# Tuning a nanobody against a bacterial ABM domain protein

The target was a bacterial ABM domain-containing protein, and the sequence used may be just one domain of it. Its binding site combined helical surfaces bearing acidic side chains with loops that offered proline rings, other nonpolar groups and exposed backbone.

Target sequence: MNKGTITEIVEFNIMPGISDEEFIEIVNSLEEGFHKKQKGFIDTELVKGKDRQWIMIQHWESRDSVKESSRLLMREEITNDFRDMIDPKSVRMLILDKIKTWNK

Starting nanobody: QVQLVESGGGLVQAGGSLRLSCVVSGSTFGVRVMGWYRQAPGKQRELVAAITAKGKEMYVDSVKGRFTISKDNAKKTVYLQMNSLKPEDTADYFCNLRTSDEPFGPVWGQGTQVTVSS

Here is the predicted structure of the unmutated complex.
């Protein structure tokens, strides 16, 4: 377990009328075209809540990696399709230090 | 620098139709999503429909099948065709857009009133 890694949690609602399959494809493009190329990126877990709520749980090697990735996400053209499908007023973000993991 | 002017509201009988227009003035560079919201007295402003720069149309369930959003890029105009209008569609209707320069806050127009009588 990597003590000192960062967990980023981004909660949001997607825009109405977007199917789960359609949104997953948009996230696939974001992950392949953007996140996997970011320094310090480890992985993304995508989970769904009620109604239009989705959460991305991402792991990073450092807070600097999260900050730089977040800056580029807001300006890189390849992220536009993802950002267009998100209700911007619904976005909540937590950036957390990973402390400990327990496995079965 | 971007301004929105809505028009086309008015009084209409239930079952009737109206077409709302939203004219965008100023630079349209970087416009990503255009939408229509509505606000009835005492209620929060709610999304009605939206259209992306690539033409994807999105509707809330309460208007799906009755309302159509469209755009005319040459005229810098977004439309909302409202058919089979119901009294519960009565509200102020607001156009908005999201741009590359304003990714966190949409630009809003002044609104146009739609009143649907029984």
């Amino acid at each position: 377990m990597n003590k000192g890694t960062i967990t980023e949690i981004v909660e949001f609602n997607i825009m109405p009328g977007i199917s789960d399959e359609e949104f997953i494809e948009i996230v696939n493009s974001l992950e392949e075209g953007f996140h996997k190329k970011q320094k310090g990126f480890i992985d993304t877990e995508l989970v769904k809540g009620k109604d239009r709520q989705w959460i991305m749980i991402q792991h990073w090697e450092s807070r600097d990696s999260v900050k730089e990735s977040s800056r580029l996400l807001m300006r890189e053209e390849i992220t536009n399709d993802f950002r267009d499908m998100i209700d911007p007023k619904s976005v909540r973000m937590l950036i957390l230090d990973k402390i400990k993991t327990w496995n079965k | 620098q971007v301004q929105l002017v809505e028009s086309g509201g008015g009084l209409v009988q239930a079952g009737g139709s109206l077409r709302l227009s939203c004219v965008v003035s100023g630079s349209t560079f970087g416009v990503r999503v255009m939408g229509w919201y509505r606000q009835a007295p005492g209620k929060q402003r709610e999304l009605v429909a939206a259209i992306t720069a690539k033409g994807k149309e999105m509707y809330v369930d309460s208007v799906k099948g009755r309302f159509t959003i469209s755009k005319d890029n040459a005229k810098k105009t977004v439309y909302l065709q409202m058919n089979s209008l119901k009294p519960e569609d009565t509200a102020d209707y607001f156009c908005n857009l999201r741009t590359s320069d304003e990714p966190f806050g949409p630009v809003w127009g002044q609104g146009t009133q739609v009143t649907v009588s029984s």

All structures and outcomes here were computed, and none was confirmed by experiment. Residues are numbered sequentially along each chain, without an antibody numbering scheme.

In the starting model, the nanobody's CDR1 and CDR2 loops formed salt bridges with target Glu22, Asp81 and Asp84. CDR2 and the framework covered the target loop around Met15 and Pro16, while CDR3 lay against target Met74 and Pro88. At each step, a script mutated the parent sequence, meaning the best design so far, and the variant was compared with it.

## Step 1: Ala50Pro

Binder Ala50, in CDR2, only grazed target Met15. With proline there, the design ranked about level with the parent sequence, which stayed in place.

Pro50 rested against target Met15 and Pro16, but binder Lys56 lost its salt bridge to target Glu22. Gains and losses across the interface may have cancelled.

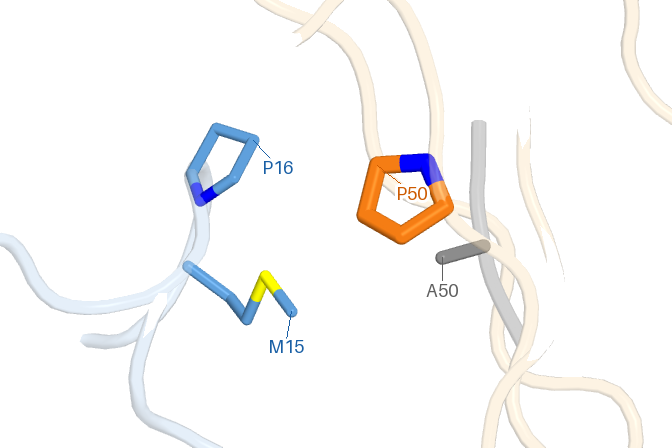
Ala50Pro is shown beside target Met15 and Pro16, with the old side chain gray, the new one orange and target residues blue. In every panel, a dashed line is a polar contact in that particular model; only those that persist from model to model count as bonds in the text.

## Step 2: Lys56Arg

Binder Lys56, also in CDR2, paired with target Glu22. Arginine made a far better predicted binder and was carried forward.

Arg56 kept the salt bridge and added a hydrogen bond to the backbone of target Gly17. Its broad guanidinium group can donate hydrogen bonds in several directions, which probably let it tie the target's helix and loop to the binder together. Elsewhere, binder Trp108 gained contact with target Lys89.

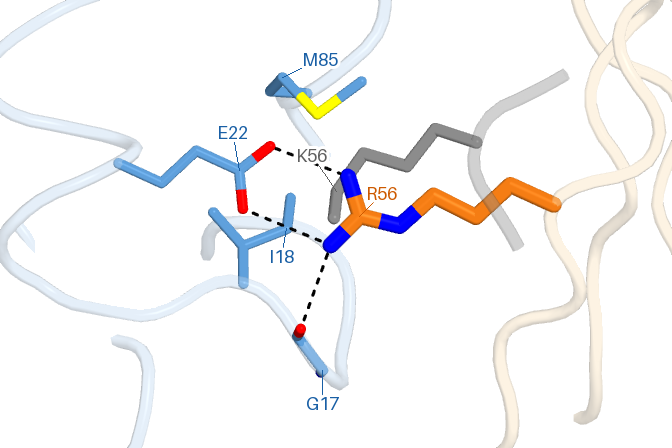
Lys56Arg is shown with target Gly17, Ile18, Glu22 and Met85.

## Step 3: Arg32His

In CDR1, binder Arg32 lay against target Asn80 and Asp84 and formed salt bridges with Asp81 and Asp84. Predicted binding was much weaker with histidine.

His32 only brushed target Asn80 and Arg83. Shorter and usually uncharged, histidine was probably a poor partner for the aspartates on this helix.

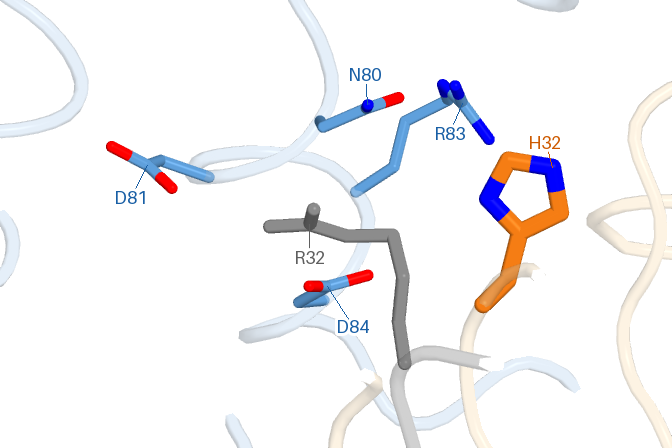
Arg32His appears with target Asn80, Asp81, Arg83 and Asp84.

## Step 4: Arg56Tyr + Tyr59Gly + Arg98Gln + Phe104Gly

In the binder's CDR2, Arg56 held target Gly17 and Glu22, and Tyr59 grazed target Pro16. In its CDR3, Arg98 bonded to the backbone of target Ile86 and touched Pro88, while Phe104 covered target Met74, Pro88 and Val91. The combined variant scored below the parent sequence.

The nanobody shifted, setting its Tyr56 against target Ile26, Asp81 and Met85, while its Gly59 made backbone hydrogen bonds with target Pro16 and Gly17. Binder Gln98 and Gly104 had no lasting contacts. The new CDR2 interactions may have failed to repay those lost, though no single mutation could be blamed.

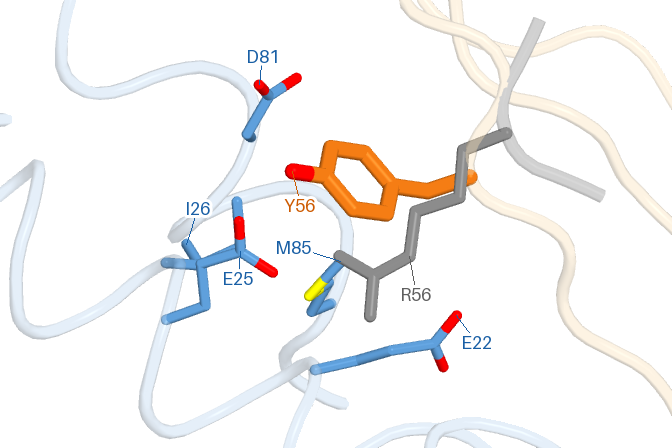
Arg56Tyr is shown near target Glu22, Ile26, Asp81 and Met85, with the old binder laid onto the new pose.

## Step 5: Arg56His

Histidine replaced binder Arg56, the partner of target Gly17 and Glu22. The mutation was predicted to destabilize the complex greatly.

The pose moved, and His56 settled against target Met85 without the arginine's polar contacts. It likely lacked both the reach and the charge for them.

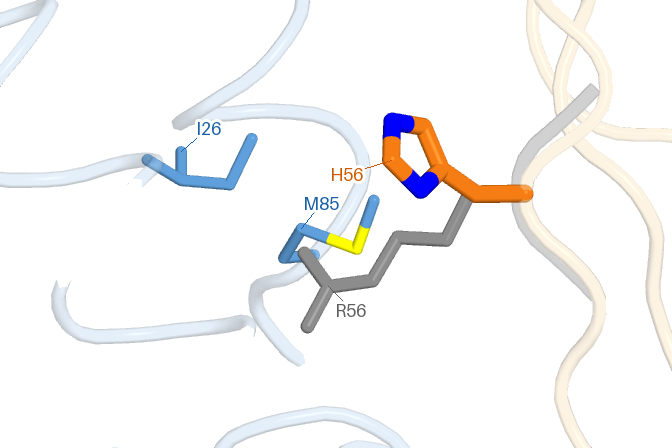
Arg56His is shown near target Ile26 and Met85, with the old binder laid onto the new pose.

## Step 6: Tyr59Gly

Binder Tyr59, in glancing contact with target Pro16, was now changed to glycine on its own. The variant ranked far worse.

Gly59 formed a backbone hydrogen bond with target Pro16, but the binder's framework residue Tyr37 lost hold of target Asp87 and Lys89. Local contacts did not explain so large a drop; perhaps glycine loosened the strand supporting CDR2.

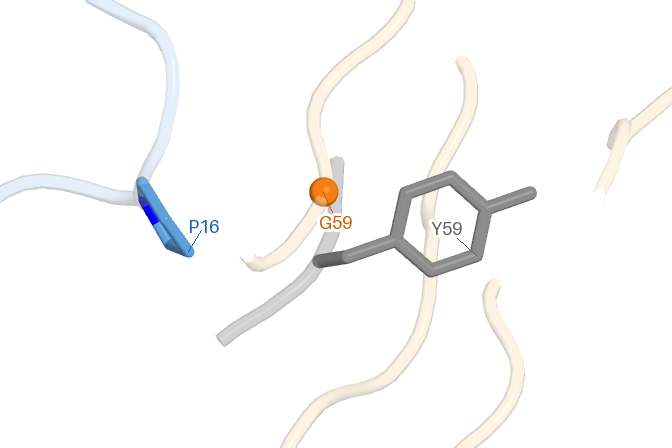
Tyr59Gly appears next to target Pro16.

## Step 7: Arg32Lys

Lysine preserved the positive charge of binder Arg32, which engaged target Asn80, Asp81 and Asp84. The result was a far poorer predicted binder.

The nanobody could not be placed reliably, so its new contacts were unknown. Taken with the histidine result, this suggested that the aspartates favored arginine's length and forked tip as well as its charge.

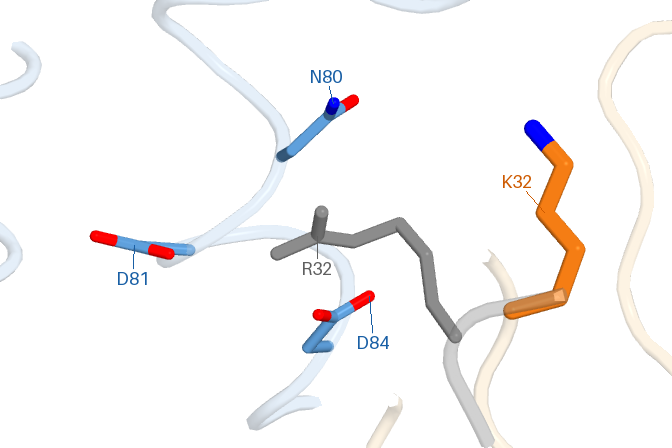
Arg32Lys is drawn with target Asn80, Asp81 and Asp84.

## Step 8: Arg56Pro

Proline took the place of binder Arg56, which linked target Gly17 and Glu22. Predicted binding was weaker.

Pro56 made no persistent contact with the target, as might be expected of a compact residue with no hydrogen bond donor. A new salt bridge between binder Glu102 and target Arg83 may have softened the loss.

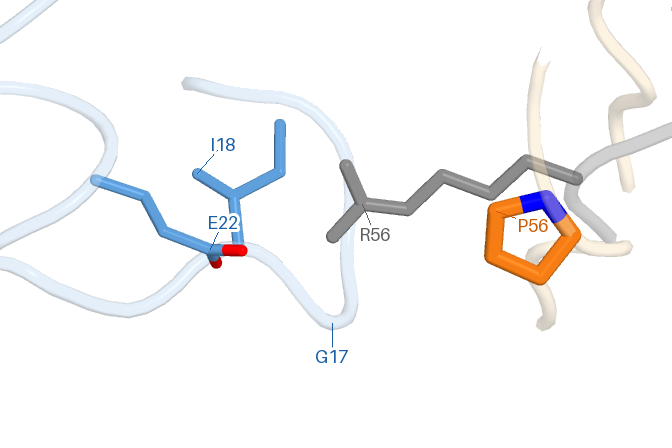
Arg56Pro appears with target Gly17, Ile18 and Glu22.

## Step 9: Tyr59Leu

Binder Tyr59, at the fringe of target Pro16, became leucine. This design scored above the parent sequence and replaced it.

Leu59 hardly touched Pro16 either, so direct contact did not explain the gain. Elsewhere, binder Leu47 met target Asp87, and binder Arg98 regained a hydrogen bond to the backbone of target Asp84. Leucine may have given support that glycine could not, while letting the nanobody settle better than tyrosine did.

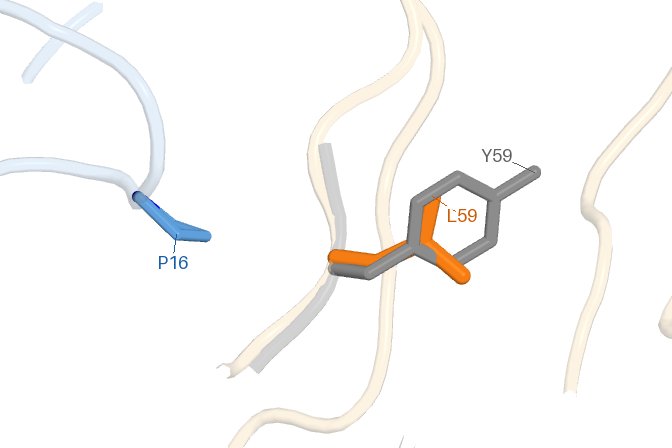
Tyr59Leu is shown beside target Pro16.

## Step 10: Arg32Lys

Lysine was tried again in place of binder Arg32, which still met target Asn80, Asp81 and Asp84 in the Leu59 background. Once more the variant ranked far worse.

No dependable pose emerged, reinforcing the inference that charge alone was insufficient here.

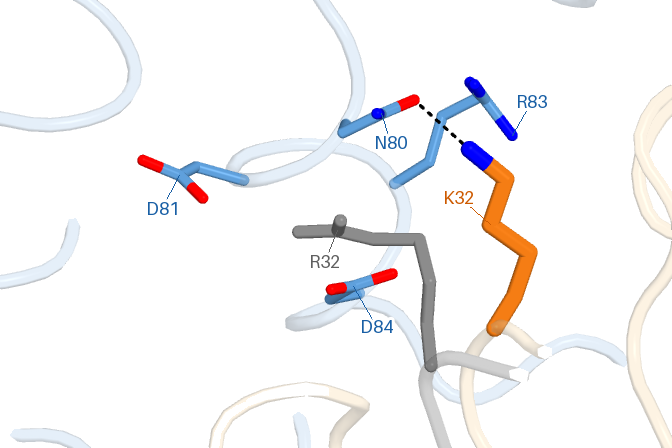
Arg32Lys is shown among target Asn80, Asp81, Arg83 and Asp84.

## Step 11: Ala50Lys + Arg98Leu + Thr99Val + Asp101Leu

Binder Ala50 and Thr99 lightly touched target Met15 and Arg83, respectively. Binder Arg98 bonded to the backbone of target Asp84 and Ile86 and leaned on Pro88, while binder Asp101 paired with target Arg75. Together, the mutations were predicted to destabilize the complex severely.

The binding geometry was too uncertain to read. Stripping polar groups from CDR3 and putting a charge near target Met15 were both plausible causes, but their effects could not be separated.

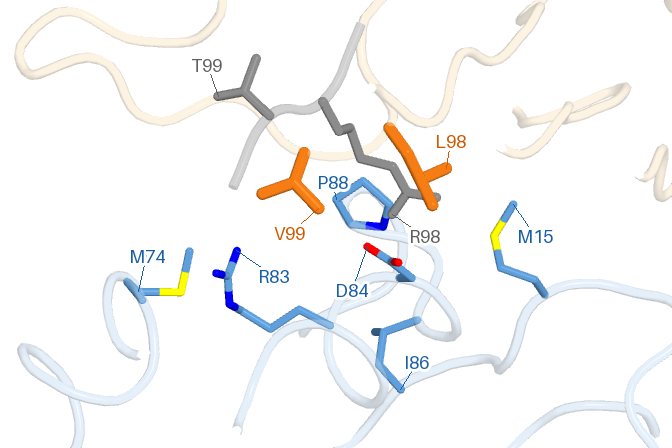
Arg98Leu + Thr99Val is drawn with target Arg83, Asp84, Ile86 and Pro88.

## Step 12: Arg56Tyr

This time tyrosine was the only change, replacing binder Arg56 opposite target Gly17 and Glu22. The design scored far below the parent sequence.

It had no trustworthy pose, and an uncharged ring presumably could not substitute for the salt bridge. Arg56Tyr and Tyr59Gly each cost more alone than the combination in step 4 did, a hint that their effects depended on the surrounding sequence.

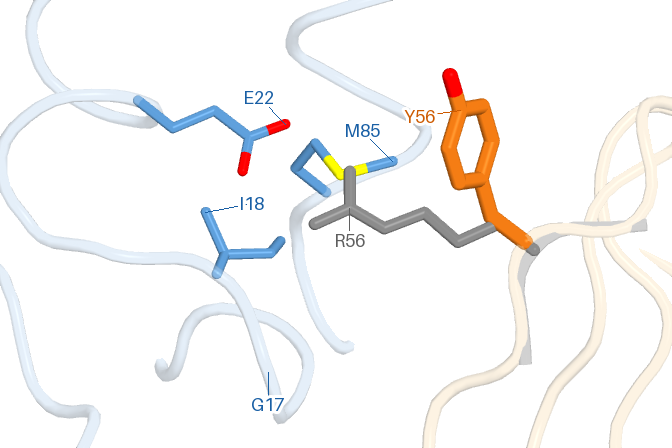
Arg56Tyr appears with target Gly17, Ile18, Glu22 and Met85.

## Step 13: Glu102Gln + Pro103Phe + Gly105Ala + Pro106Tyr

Within the binder's CDR3, Glu102 skimmed target Met74 and Arg83, Pro103 rested on target Arg75, Gly105 had no stable contact, and Pro106 touched target Pro88. The rewritten loop gave a better predicted binder, and all its mutations were carried forward.

Binder Phe103 nestled among target Met74, Arg83, Ile86 and Pro88, and binder Tyr106 lay across target Pro88 and Lys89. Binder Gln102 and Ala105 made no consistent contact, and binder Tyr37 let go of target Asp87 and Lys89. The aromatic rings probably covered this largely nonpolar patch more fully, although the gain belonged to the whole set.

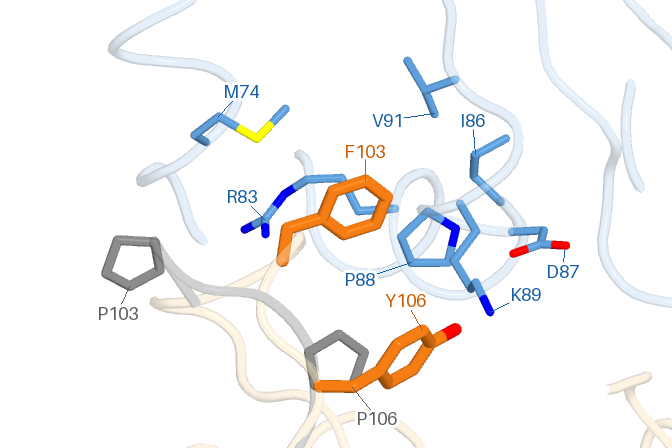
Pro103Phe + Pro106Tyr is shown with target Met74, Arg83, Ile86, Pro88 and Lys89, with the old binder laid onto the new pose.

## Step 14: Phe104Met

Binder Phe104 sat against target Met74, Pro88 and Val91. With methionine there, the design ranked worse.

Met104 retained only target Pro88, and its neighbor Phe103 slipped off target Arg83 and Ile86. The ring at position 104 may have both filled the patch and braced the adjacent ring.

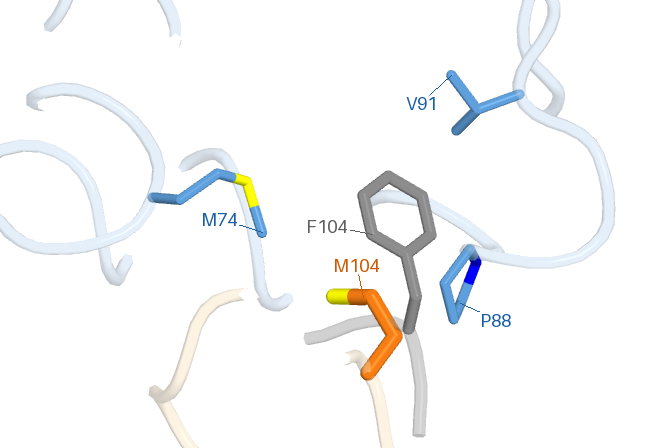
Phe104Met is drawn with target Met74, Pro88 and Val91.

## Step 15: Phe103Met

Methionine next replaced binder Phe103, which contacted target Met74, Arg83, Ile86 and Pro88. Predicted binding was far weaker.

Met103 still met target Met74 and Arg83 but missed Ile86 and Pro88. Since both side chains are hydrophobic, the breadth and rigidity of the ring likely made the difference.

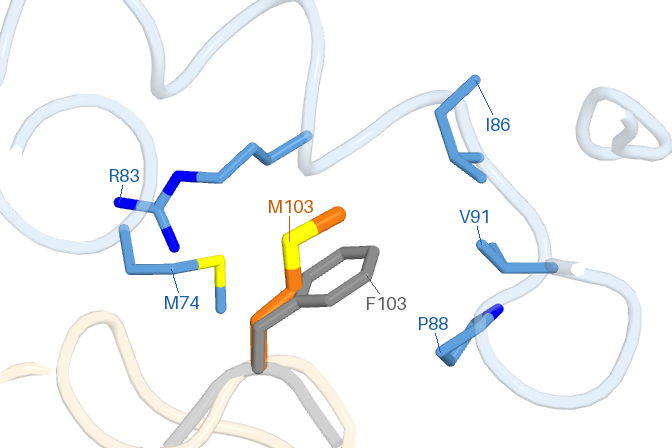
Phe103Met appears among target Met74, Arg83, Ile86, Pro88 and Val91.

## Step 16: Val33Pro + Arg56Gly + Phe103Gln + Phe104Tyr

These mutations spanned all three CDRs. Binder Val33 touched target Asp84, binder Arg56 held target Gly17 and Glu22, and the phenylalanines covered the patch around target Met74 and Pro88. The variant was a much poorer predicted binder.

Its position on the target was unresolved. Earlier steps made the loss of binder Arg56 and Phe103 likely contributors, while Val33Pro and Phe104Tyr could not be judged separately.

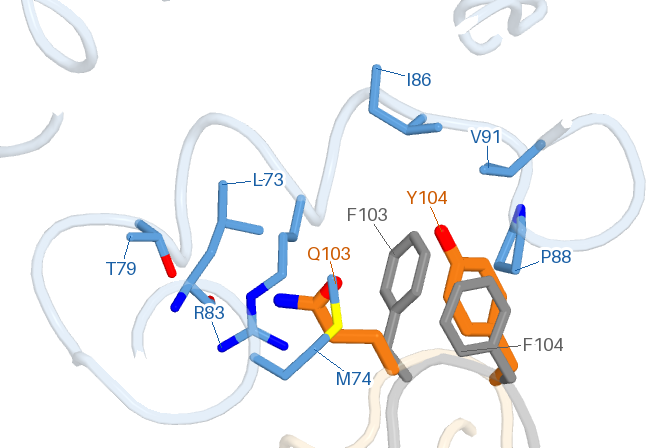
Phe103Gln + Phe104Tyr is shown with target Met74, Arg83, Ile86, Pro88 and Val91.

## Step 17: Tyr106Val

Binder Tyr106 spanned target Pro88 and Lys89. Exchanging it for valine was predicted to destabilize the complex.

Val106 scarcely reached target Pro88, and binder Lys54 lost its salt bridge to target Asp81. Binder Tyr37 and Trp108 picked up contact with target Lys89, but apparently did not make up for the missing ring.

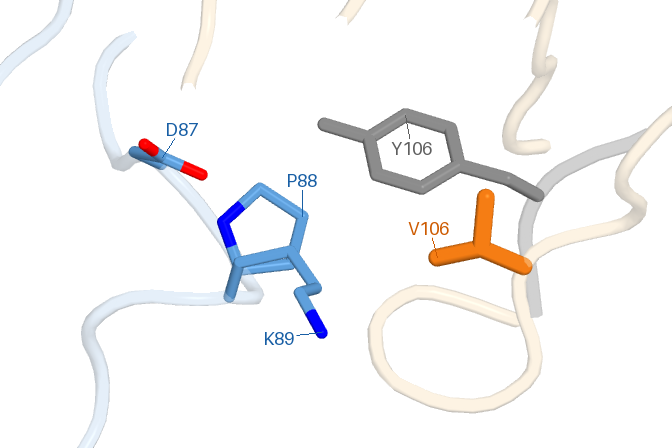
Tyr106Val is drawn beside target Asp87, Pro88 and Lys89.

## The resulting design

The best design came from step 13 and carried Lys56Arg + Tyr59Leu + Glu102Gln + Pro103Phe + Gly105Ala + Pro106Tyr. It ranked far better than the starting nanobody, and its interface was predicted with confidence.

Final sequence: QVQLVESGGGLVQAGGSLRLSCVVSGSTFGVRVMGWYRQAPGKQRELVAAITAKGREMLVDSVKGRFTISKDNAKKTVYLQMNSLKPEDTADYFCNLRTSDQFFAYVWGQGTQVTVSS

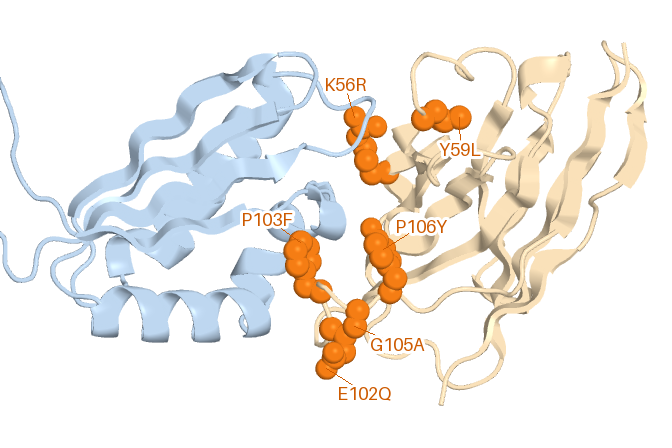
The whole final complex is shown with the target pale blue, the binder pale orange and side chains that differ from the start as orange spheres.

## What this target wants from a binder

The predictions favored arginine at binder position 32, facing target Asp81 and Asp84, and at position 56, joining target Glu22 to the Gly17 backbone. Even lysine ranked far worse at either position. Binder Arg98 also hydrogen bonded to the target backbone at Arg83, Asp84 and Ile86, though it was never mutated alone.

Against the target patch of Met74, Ile86, Pro88 and Val91, and the adjoining Lys89, the predictions favored aromatic rings: binder Phe103, Phe104 and Tyr106, with the replacement of Phe103 costing most. Near target Met15 and Pro16, binder Leu47, Met58 and Val60 supplied nonpolar contact, and leucine was the best residue tried at position 59, probably for indirect reasons.

The changes to avoid, by these predictions, were replacing binder Arg32 or Arg56, placing glycine at position 59, and trading the CDR3 rings for flexible or smaller side chains, even hydrophobic ones.